# Nanobody substitutions against a DUF86 domain-containing protein

The target is a DUF86 domain-containing protein from Cytophagales.

Target sequence: MKKHLGNEARLRHILEAIDYIQEFSTGKTKKDLYEEPIYRFAIERQLEIIGEAANALSEDLTTKYPADWRKIVAFRNFIVHEYFGVDLELVWDIIANKIQPLQQTVLFILDSEFTG

Starting nanobody, numbered sequentially along the chain: QVQLQESGGGLVQPGSSLRLSCAASGFNFQYQPMHWVRQAPGKGPEWVSIIRSIRGTTNYATSVKGRFSISRDNPSKTLYLQMNSLRPEDSAVYYCARLKNNLNSYGPSVFGLAYRGQGTQVTVSS

Here is the predicted structure of the unmutated complex.
């Protein structure tokens, strides 16, 4: 298995990307995601970062803390392959319904594994 | 055991300033977004402000924007609320708060708070 940045650093990267997504989305609607390319590209970049960081987490950690890690990692694959016309309904669903649960999961892991 | 303890409230005149503090323990304060919430007598809770953990970005309720400033000191595990140009409608019990780390549920919609302290009373009257 690969030995890169530690799990804590990767989890912190996920939190930072979530923080950006939440900031960029303040006062936004689904319509804005469809109509504002700068907003859309900023979100896609942050989702890519989340996927890459999640992919770098150790198998031990992801086995110990069940989540939809495969789907989270896929954020980077789906967007990195540059399927223009990416399902913006899916992207909006992630912003609206998946980011906050992921944030809570990451915070829980940090509290459980990395006291400090 | 998440513990939060607010302090710094008091009775002040309109236009005054006041700084609230919140001492935190029992969790990794440096990684938790922190909030201020207030509750006036006979009213439901009102969200006041957030400061985020990683980037330190802040947001405020429209009613306090430009007058209140949230800050944090991660080494001392302390959250602050600087309240300037206080008005009678700012009178309330002020609570610091953090979200519950609950893998199976989140609060609905905009804001889900689970842990808070006992609060500190702010009264603004002439």
């Amino acid at each position: 298995m690969k030995k890169h940045l530690g799990n804590e650093a990767r989890l912190r990267h996920i939190l930072e990307a979530i923080d950006y997504i939440q900031e960029f989305s303040t006062g936004k609607t689904k319509k804005d995601l469809y109509e504002e390319p700068i907003y859309r590209f900023a979100i896609e970049r942050q989702l890519e970062i989340i996927g890459e960081a999640a992919n770098a987490l150790s198998e031990d950690l992801t086995t110990k803390y069940p989540a939809d890690w495969r789907k989270i990692v896929a954020f980077r694959n789906f967007i990195v392959h540059e399927y223009f016309g990416v399902d913006l309904e899916l992207v909006w669903d992630i912003i609206a319904n998946k980011i906050q649960p992921l944030q809570q999961t990451v915070l829980f892991i940090l509290d459980s594994e990395f006291t400090g | 055991q998440v513990q939060l303890q607010e302090s710094g409230g008091g009775l002040v005149q309109p236009g005054s300033s006041l700084r609230l503090s919140c001492a935190a323990s029992g969790f990794n304060f440096q990684y938790q977004p922190m909030h201020w919430v207030r509750q006036a007598p006979g009213k439901g809770p009102e969200w006041v402000s957030i400061i985020r953990s990683i980037r330190g970005t802040t947001n405020y309720a429209t009613s306090v924007k430009g007058r209140f400033s949230i800050s944090r000191d991660n080494p001392s595990k302390t959250l602050y609320l600087q309240m300037n140009s206080l008005r009678p409608e700012d009178s309330a019990v002020y609570y610091c708060a953090r979200l519950k780390n609950n893998l199976n549920s989140y609060g609905p919609s905009v804001f889900g708070l689970a842990y808070r302290g006992q609060g500190t009373q702010v009264t603004v009257s002439s």

All structures and binding effects described here are computed, not measured.

## Q32H

For the Q32H variant, the predicted affinity improves. In the binder's CDR1, Gln32 hydrogen-bonds to target Asp111. His32 keeps that bond and also rests against Asp111 and target Leu107, so the ring probably fits this helix more closely. This design becomes the baseline.

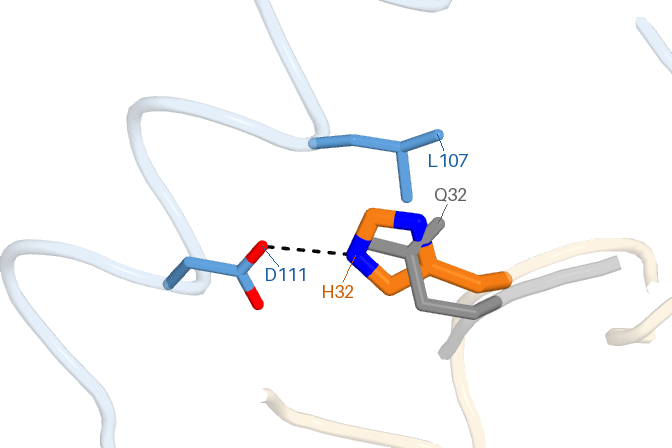
Q32H beside target Leu107 and Asp111, with the old side chain gray, the new one orange and target residues blue. These views use one predicted model apiece and draw its polar contacts as dashes; the text follows the consensus of the predictions, so the two can differ.

## P33M, R52Q and I54R

P33M with R52Q and I54R: a far worse binder in the prediction. In the baseline, Arg52 of CDR2 pairs with target Asp19, and Ile54 lies against target Leu15 and Glu16. The variant cannot be placed reliably, so no single substitution can be blamed. None is kept.

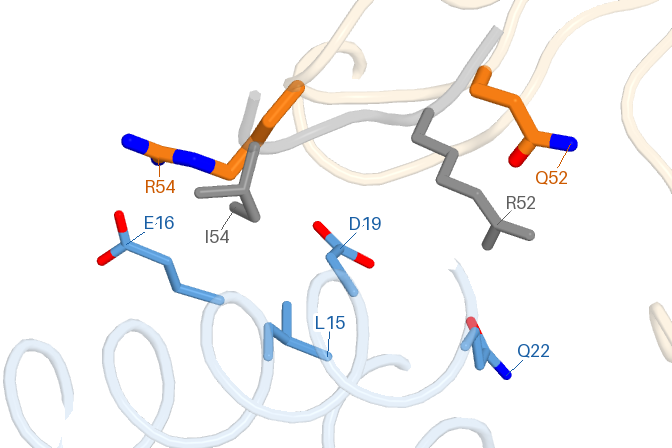
I54R and R52Q near target Leu15, Glu16, Asp19 and Gln22.

## T57D

With T57D included, the binder is expected to underperform the baseline. Thr57 in CDR2 only grazes target Asp19 and Glu23. Asp57 brings a negative charge close to Glu23, and binder Arg52 and Arg55 lose their salt bridges to Asp19. Repulsion is the likely cause, and Thr57 stays.

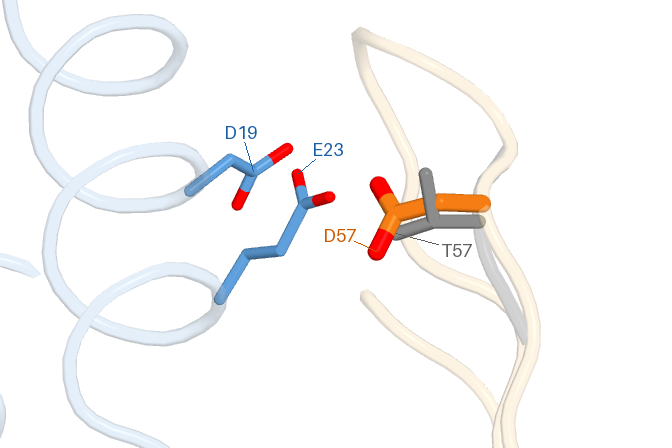
T57D near target Asp19 and Glu23.

## P33T, R55Y and L99G

This variant is modelled as a far weaker binder than the baseline and is dropped. Binder Pro33 and Leu99 make only marginal contact, whereas Arg55 forms salt bridges with target Asp19 and Glu23. Tyrosine cannot supply that charge, but without a dependable model of the complex, the cause remains uncertain.

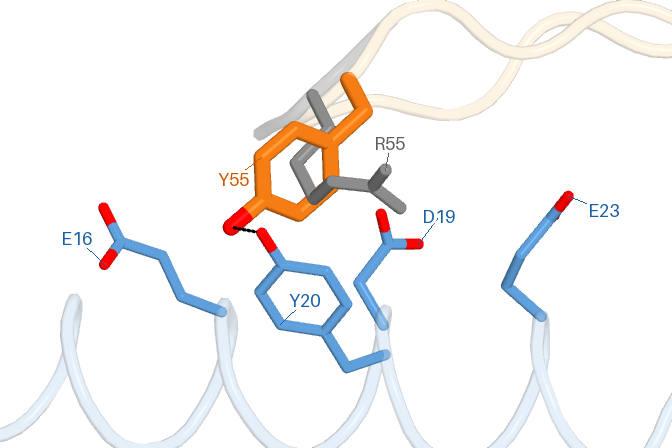
R55Y with target Glu16, Asp19, Tyr20 and Glu23.

## P33H

For the P33H variant, the computed affinity rises. Pro33 in CDR1 merely brushes target Gln103 and Leu107, while His33 hydrogen-bonds to target Asp19. The binder shifts, bringing its Ile54 against target Arg12 and its Arg55 against target Glu16. The new bond and seating appear to outweigh some lost contact at target Asp111. P33H joins Q32H in the baseline.

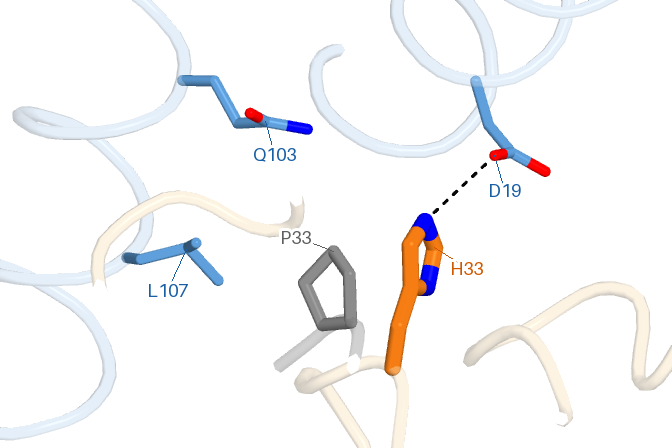
P33H with target Asp19, Gln103 and Leu107.

## N28M, H32V and I54E

N28M with H32V and I54E: a far worse predicted binder, not carried forward. The substitutions remove the side chains through which Asn28 bonds to the target backbone and His32 to target Asp111, and put an acid where Ile54 meets target Glu16. Any could hurt, and no trustworthy structure emerges to separate them.

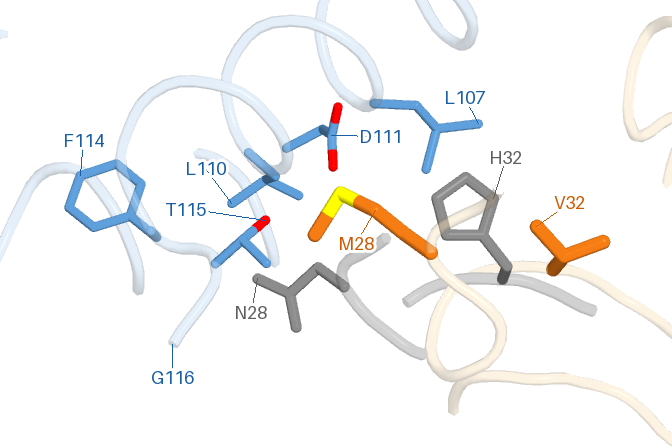
N28M and H32V near target Leu107, Leu110, Asp111 and Phe114.

## Y31R

With Y31R, the binder is predicted to fall far behind the baseline. Tyr31 in CDR1 hydrogen-bonds to target Glu8 and nestles among target Arg12, Leu15 and Leu110. Arg31 gains a salt bridge to target Asp111 but sits near the positive Arg12, and binder Asn28 loses bonds to Leu110 and Asp111. The new charge pair apparently cannot repay these costs, so Tyr31 stays.

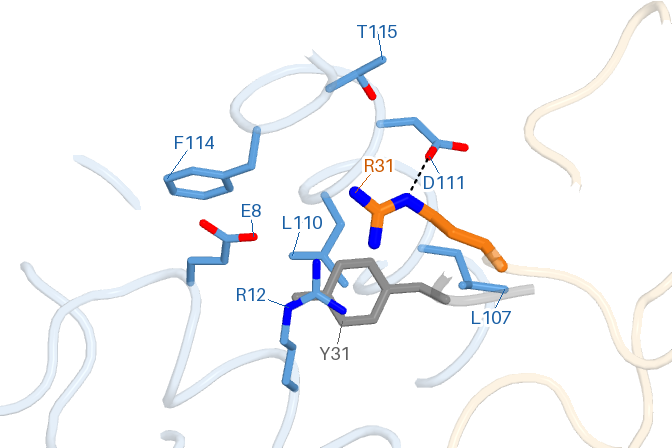
Y31R with target Glu8, Arg12, Leu110 and Asp111.

## N102G

The N102G variant is about level with the baseline in predicted binding. Asn102 in CDR3 leans on target Gln103 and Leu107, while Gly102 scarcely reaches target Gln100. The side chain therefore seems dispensable. The baseline is unchanged.

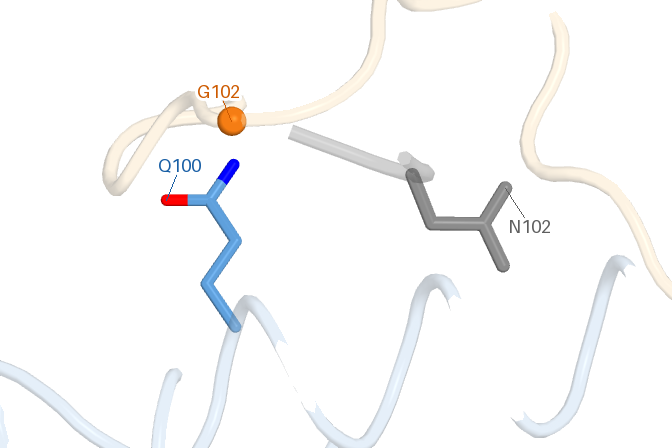
N102G near target Gln100, with the old binder laid onto the new pose.

## H32R, N102G and Y106T

For this variant, the modelled affinity holds roughly steady. Arg32 still touches target Leu107 and turns the hydrogen bond to target Asp111 into a salt bridge. Meanwhile Gly102 makes little contact, Thr106 gives up the tyrosine's contact with target Thr26, and binder Asn28 lets go of Asp111. Gains and losses may cancel, and the set is not adopted.

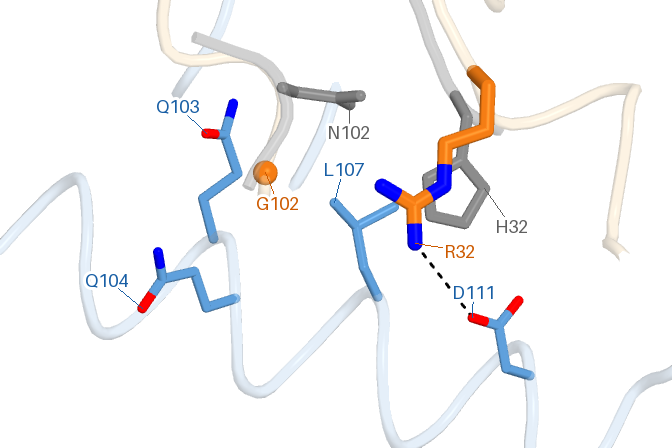
H32R and N102G with target Gln103, Gln104, Leu107 and Asp111.

## Y31F

Y31F: a worse binder by prediction. Phe31 retains the ring contacts with target Arg12, Leu15 and Leu110 but lacks the hydroxyl that bonds to target Glu8. Binder Arg52 also loses its salt bridge to target Asp19. The milder penalty than for Y31R suggests that both ring and hydroxyl contribute. Tyr31 is retained.

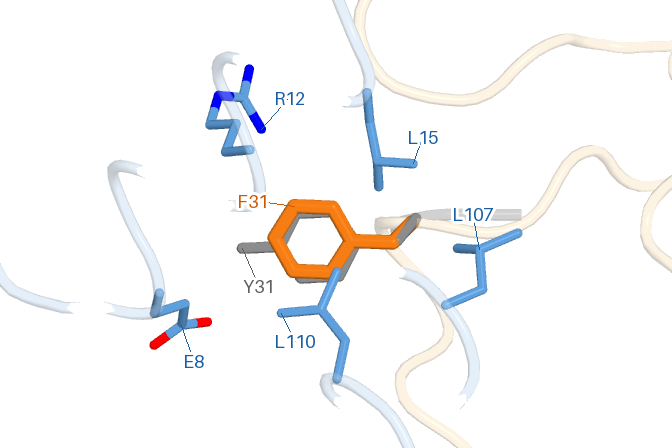
Y31F among target Glu8, Arg12, Leu15 and Leu110.

## I54T

A binder carrying I54T is expected to trail the baseline by a wide margin. Ile54 covers target Arg12, Leu15 and Glu16. The smaller Thr54 hydrogen-bonds to target Asp19 but no longer reaches Arg12 or Leu15. Nonpolar coverage seems worth more here than an added polar bond, and the substitution is discarded.

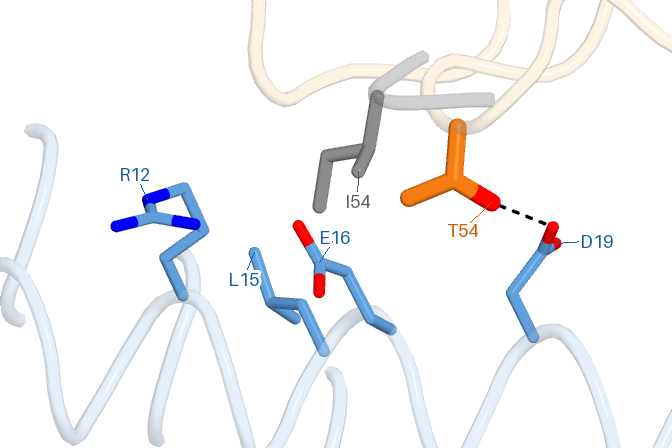
I54T with target Arg12, Leu15, Glu16 and Asp19.

## I54N

The I54N variant is computed to be a far weaker binder than the baseline. Asn54 touches only target Glu16, and binder Asn28 loses bonds to target Leu110 and Asp111. Like threonine, this polar side chain leaves target Leu15 without its partner, supporting a need for hydrophobic bulk. Ile54 stays.

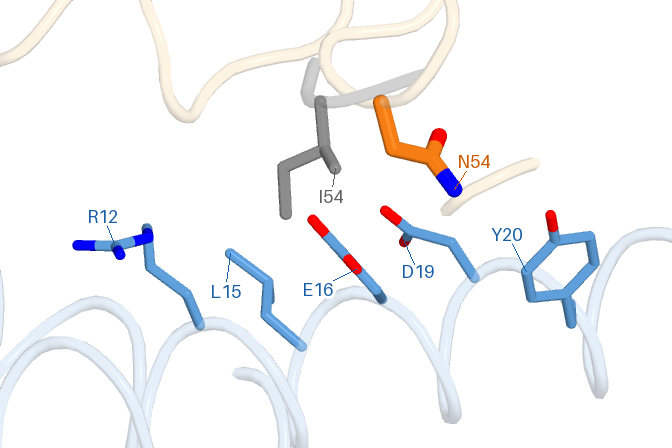
I54N with target Arg12, Leu15, Glu16, Asp19 and Tyr20.

## R55F, N102Q and Y106Q

For this variant, the predicted affinity declines. Phe55 still lies against target Glu16 and Tyr20 but cannot form salt bridges with target Asp19 and Glu23. Gln102 preserves the asparagine's contacts, and Gln106 loses touch with target Thr26. The missing charge is a plausible cause, though R55F is not tested alone. The baseline stands.

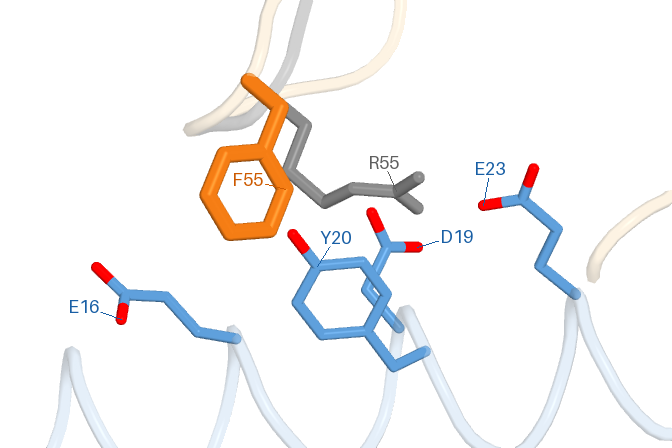
R55F with target Glu16, Asp19, Tyr20 and Glu23.

## N102G, L103G and Y106T

N102G with L103G and Y106T: a better predicted binder. In CDR3, the Gly102 backbone now hydrogen-bonds to target Gln103. Gly103 is as peripheral as the leucine it replaces, and Thr106 has no lasting target contact. Adjacent glycines may let the loop bend into the new bond, which is absent from the earlier N102G designs, but no design isolates L103G. All three enter the baseline.

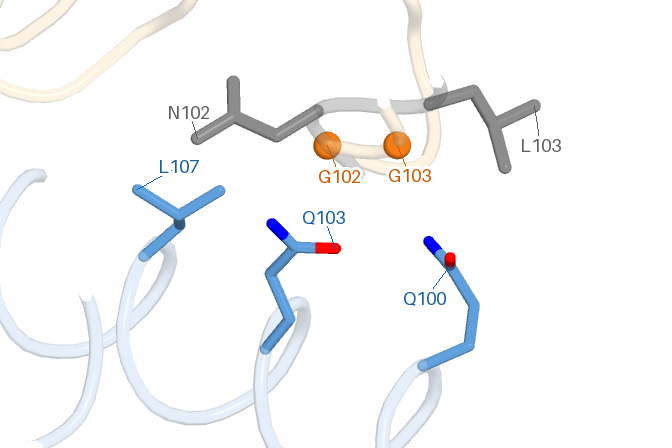
N102G and L103G near target Gln100, Gln103 and Leu107.

## H32V

With H32V included, the binder is predicted to perform far below the baseline. His32 contacts target Leu107 and hydrogen-bonds to target Asp111, whereas the short, nonpolar Val32 only skims Leu107. Glutamine, histidine and arginine all engage Asp111 from here, which suggests that the position needs a hydrogen-bond donor. His32 is kept.

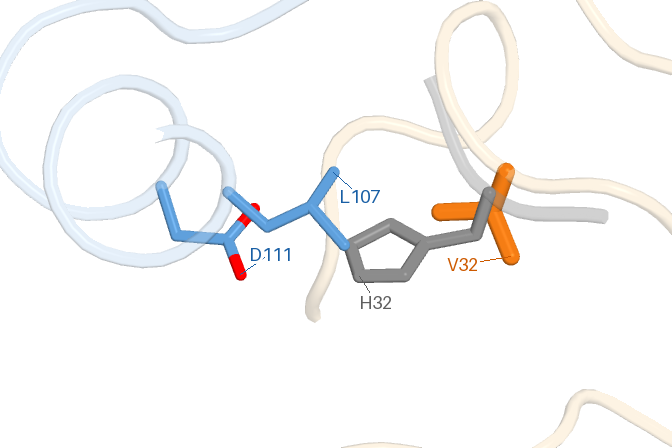
H32V beside target Leu107 and Asp111.

## N101D

The N101D variant is essentially no different from the baseline in modelled binding. Asp101 in CDR3 loses the asparagine's contact with target Gln104 but keeps the hydrogen bond to target Gln100. That bond uses the binder's backbone, which may explain the tolerance. Asn101 remains.

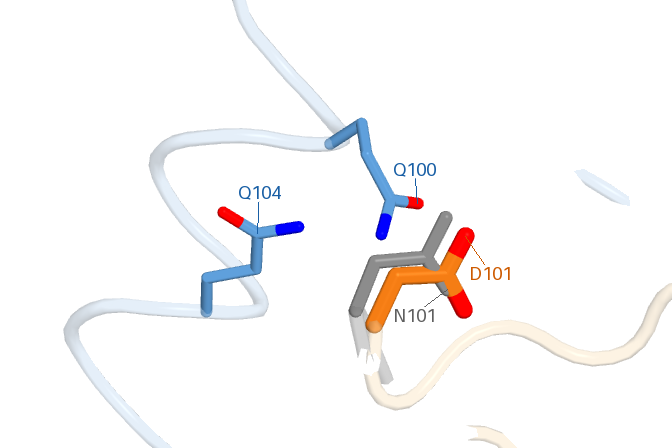
N101D near target Gln100 and Gln104.

## What the predictions favor

The best design carries Q32H, P33H, N102G, L103G and Y106T. It is predicted to bind far better than the starting nanobody, with a confidently modelled interface.

Its sequence: QVQLQESGGGLVQPGSSLRLSCAASGFNFQYHHMHWVRQAPGKGPEWVSIIRSIRGTTNYATSVKGRFSISRDNPSKTLYLQMNSLRPEDSAVYYCARLKNGGNSTGPSVFGLAYRGQGTQVTVSS

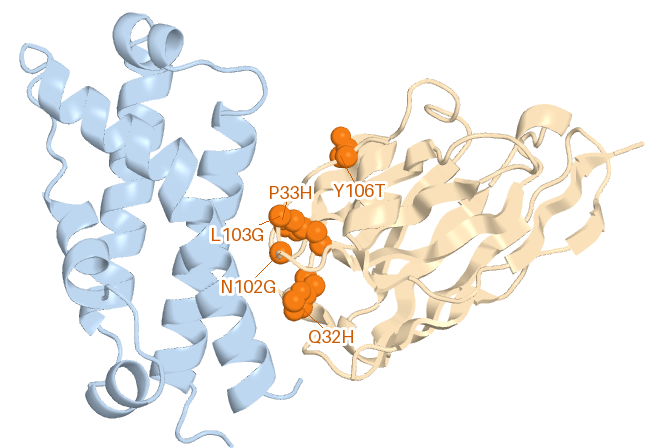
The final complex, with the target pale blue, the binder pale orange and side chains that differ from the start as orange spheres.

In CDR1, the predictions favor side chains that combine close fit with hydrogen bonding. Asn28 bonds to the backbone of target Leu110 and Phe114, and Tyr31 offers a ring to target Leu15 and Leu110 and a hydroxyl to target Glu8. His32 and His33 engage target Asp111 and Asp19, respectively.

In CDR2, they favor hydrophobic Ile54 over target Leu15, flanked by positive Arg52 and Arg55 at the acidic patch of target Asp19 and Glu23. CDR3 appears to need little bulk at positions 102, 103 and 106, and bonds through its backbone to target Gln100 and Gln103.

They disfavor an acid at binder position 57, a positive charge or missing hydroxyl at 31, a small nonpolar residue at 32, polar residues at 54 and, less certainly, loss of the charge at 55.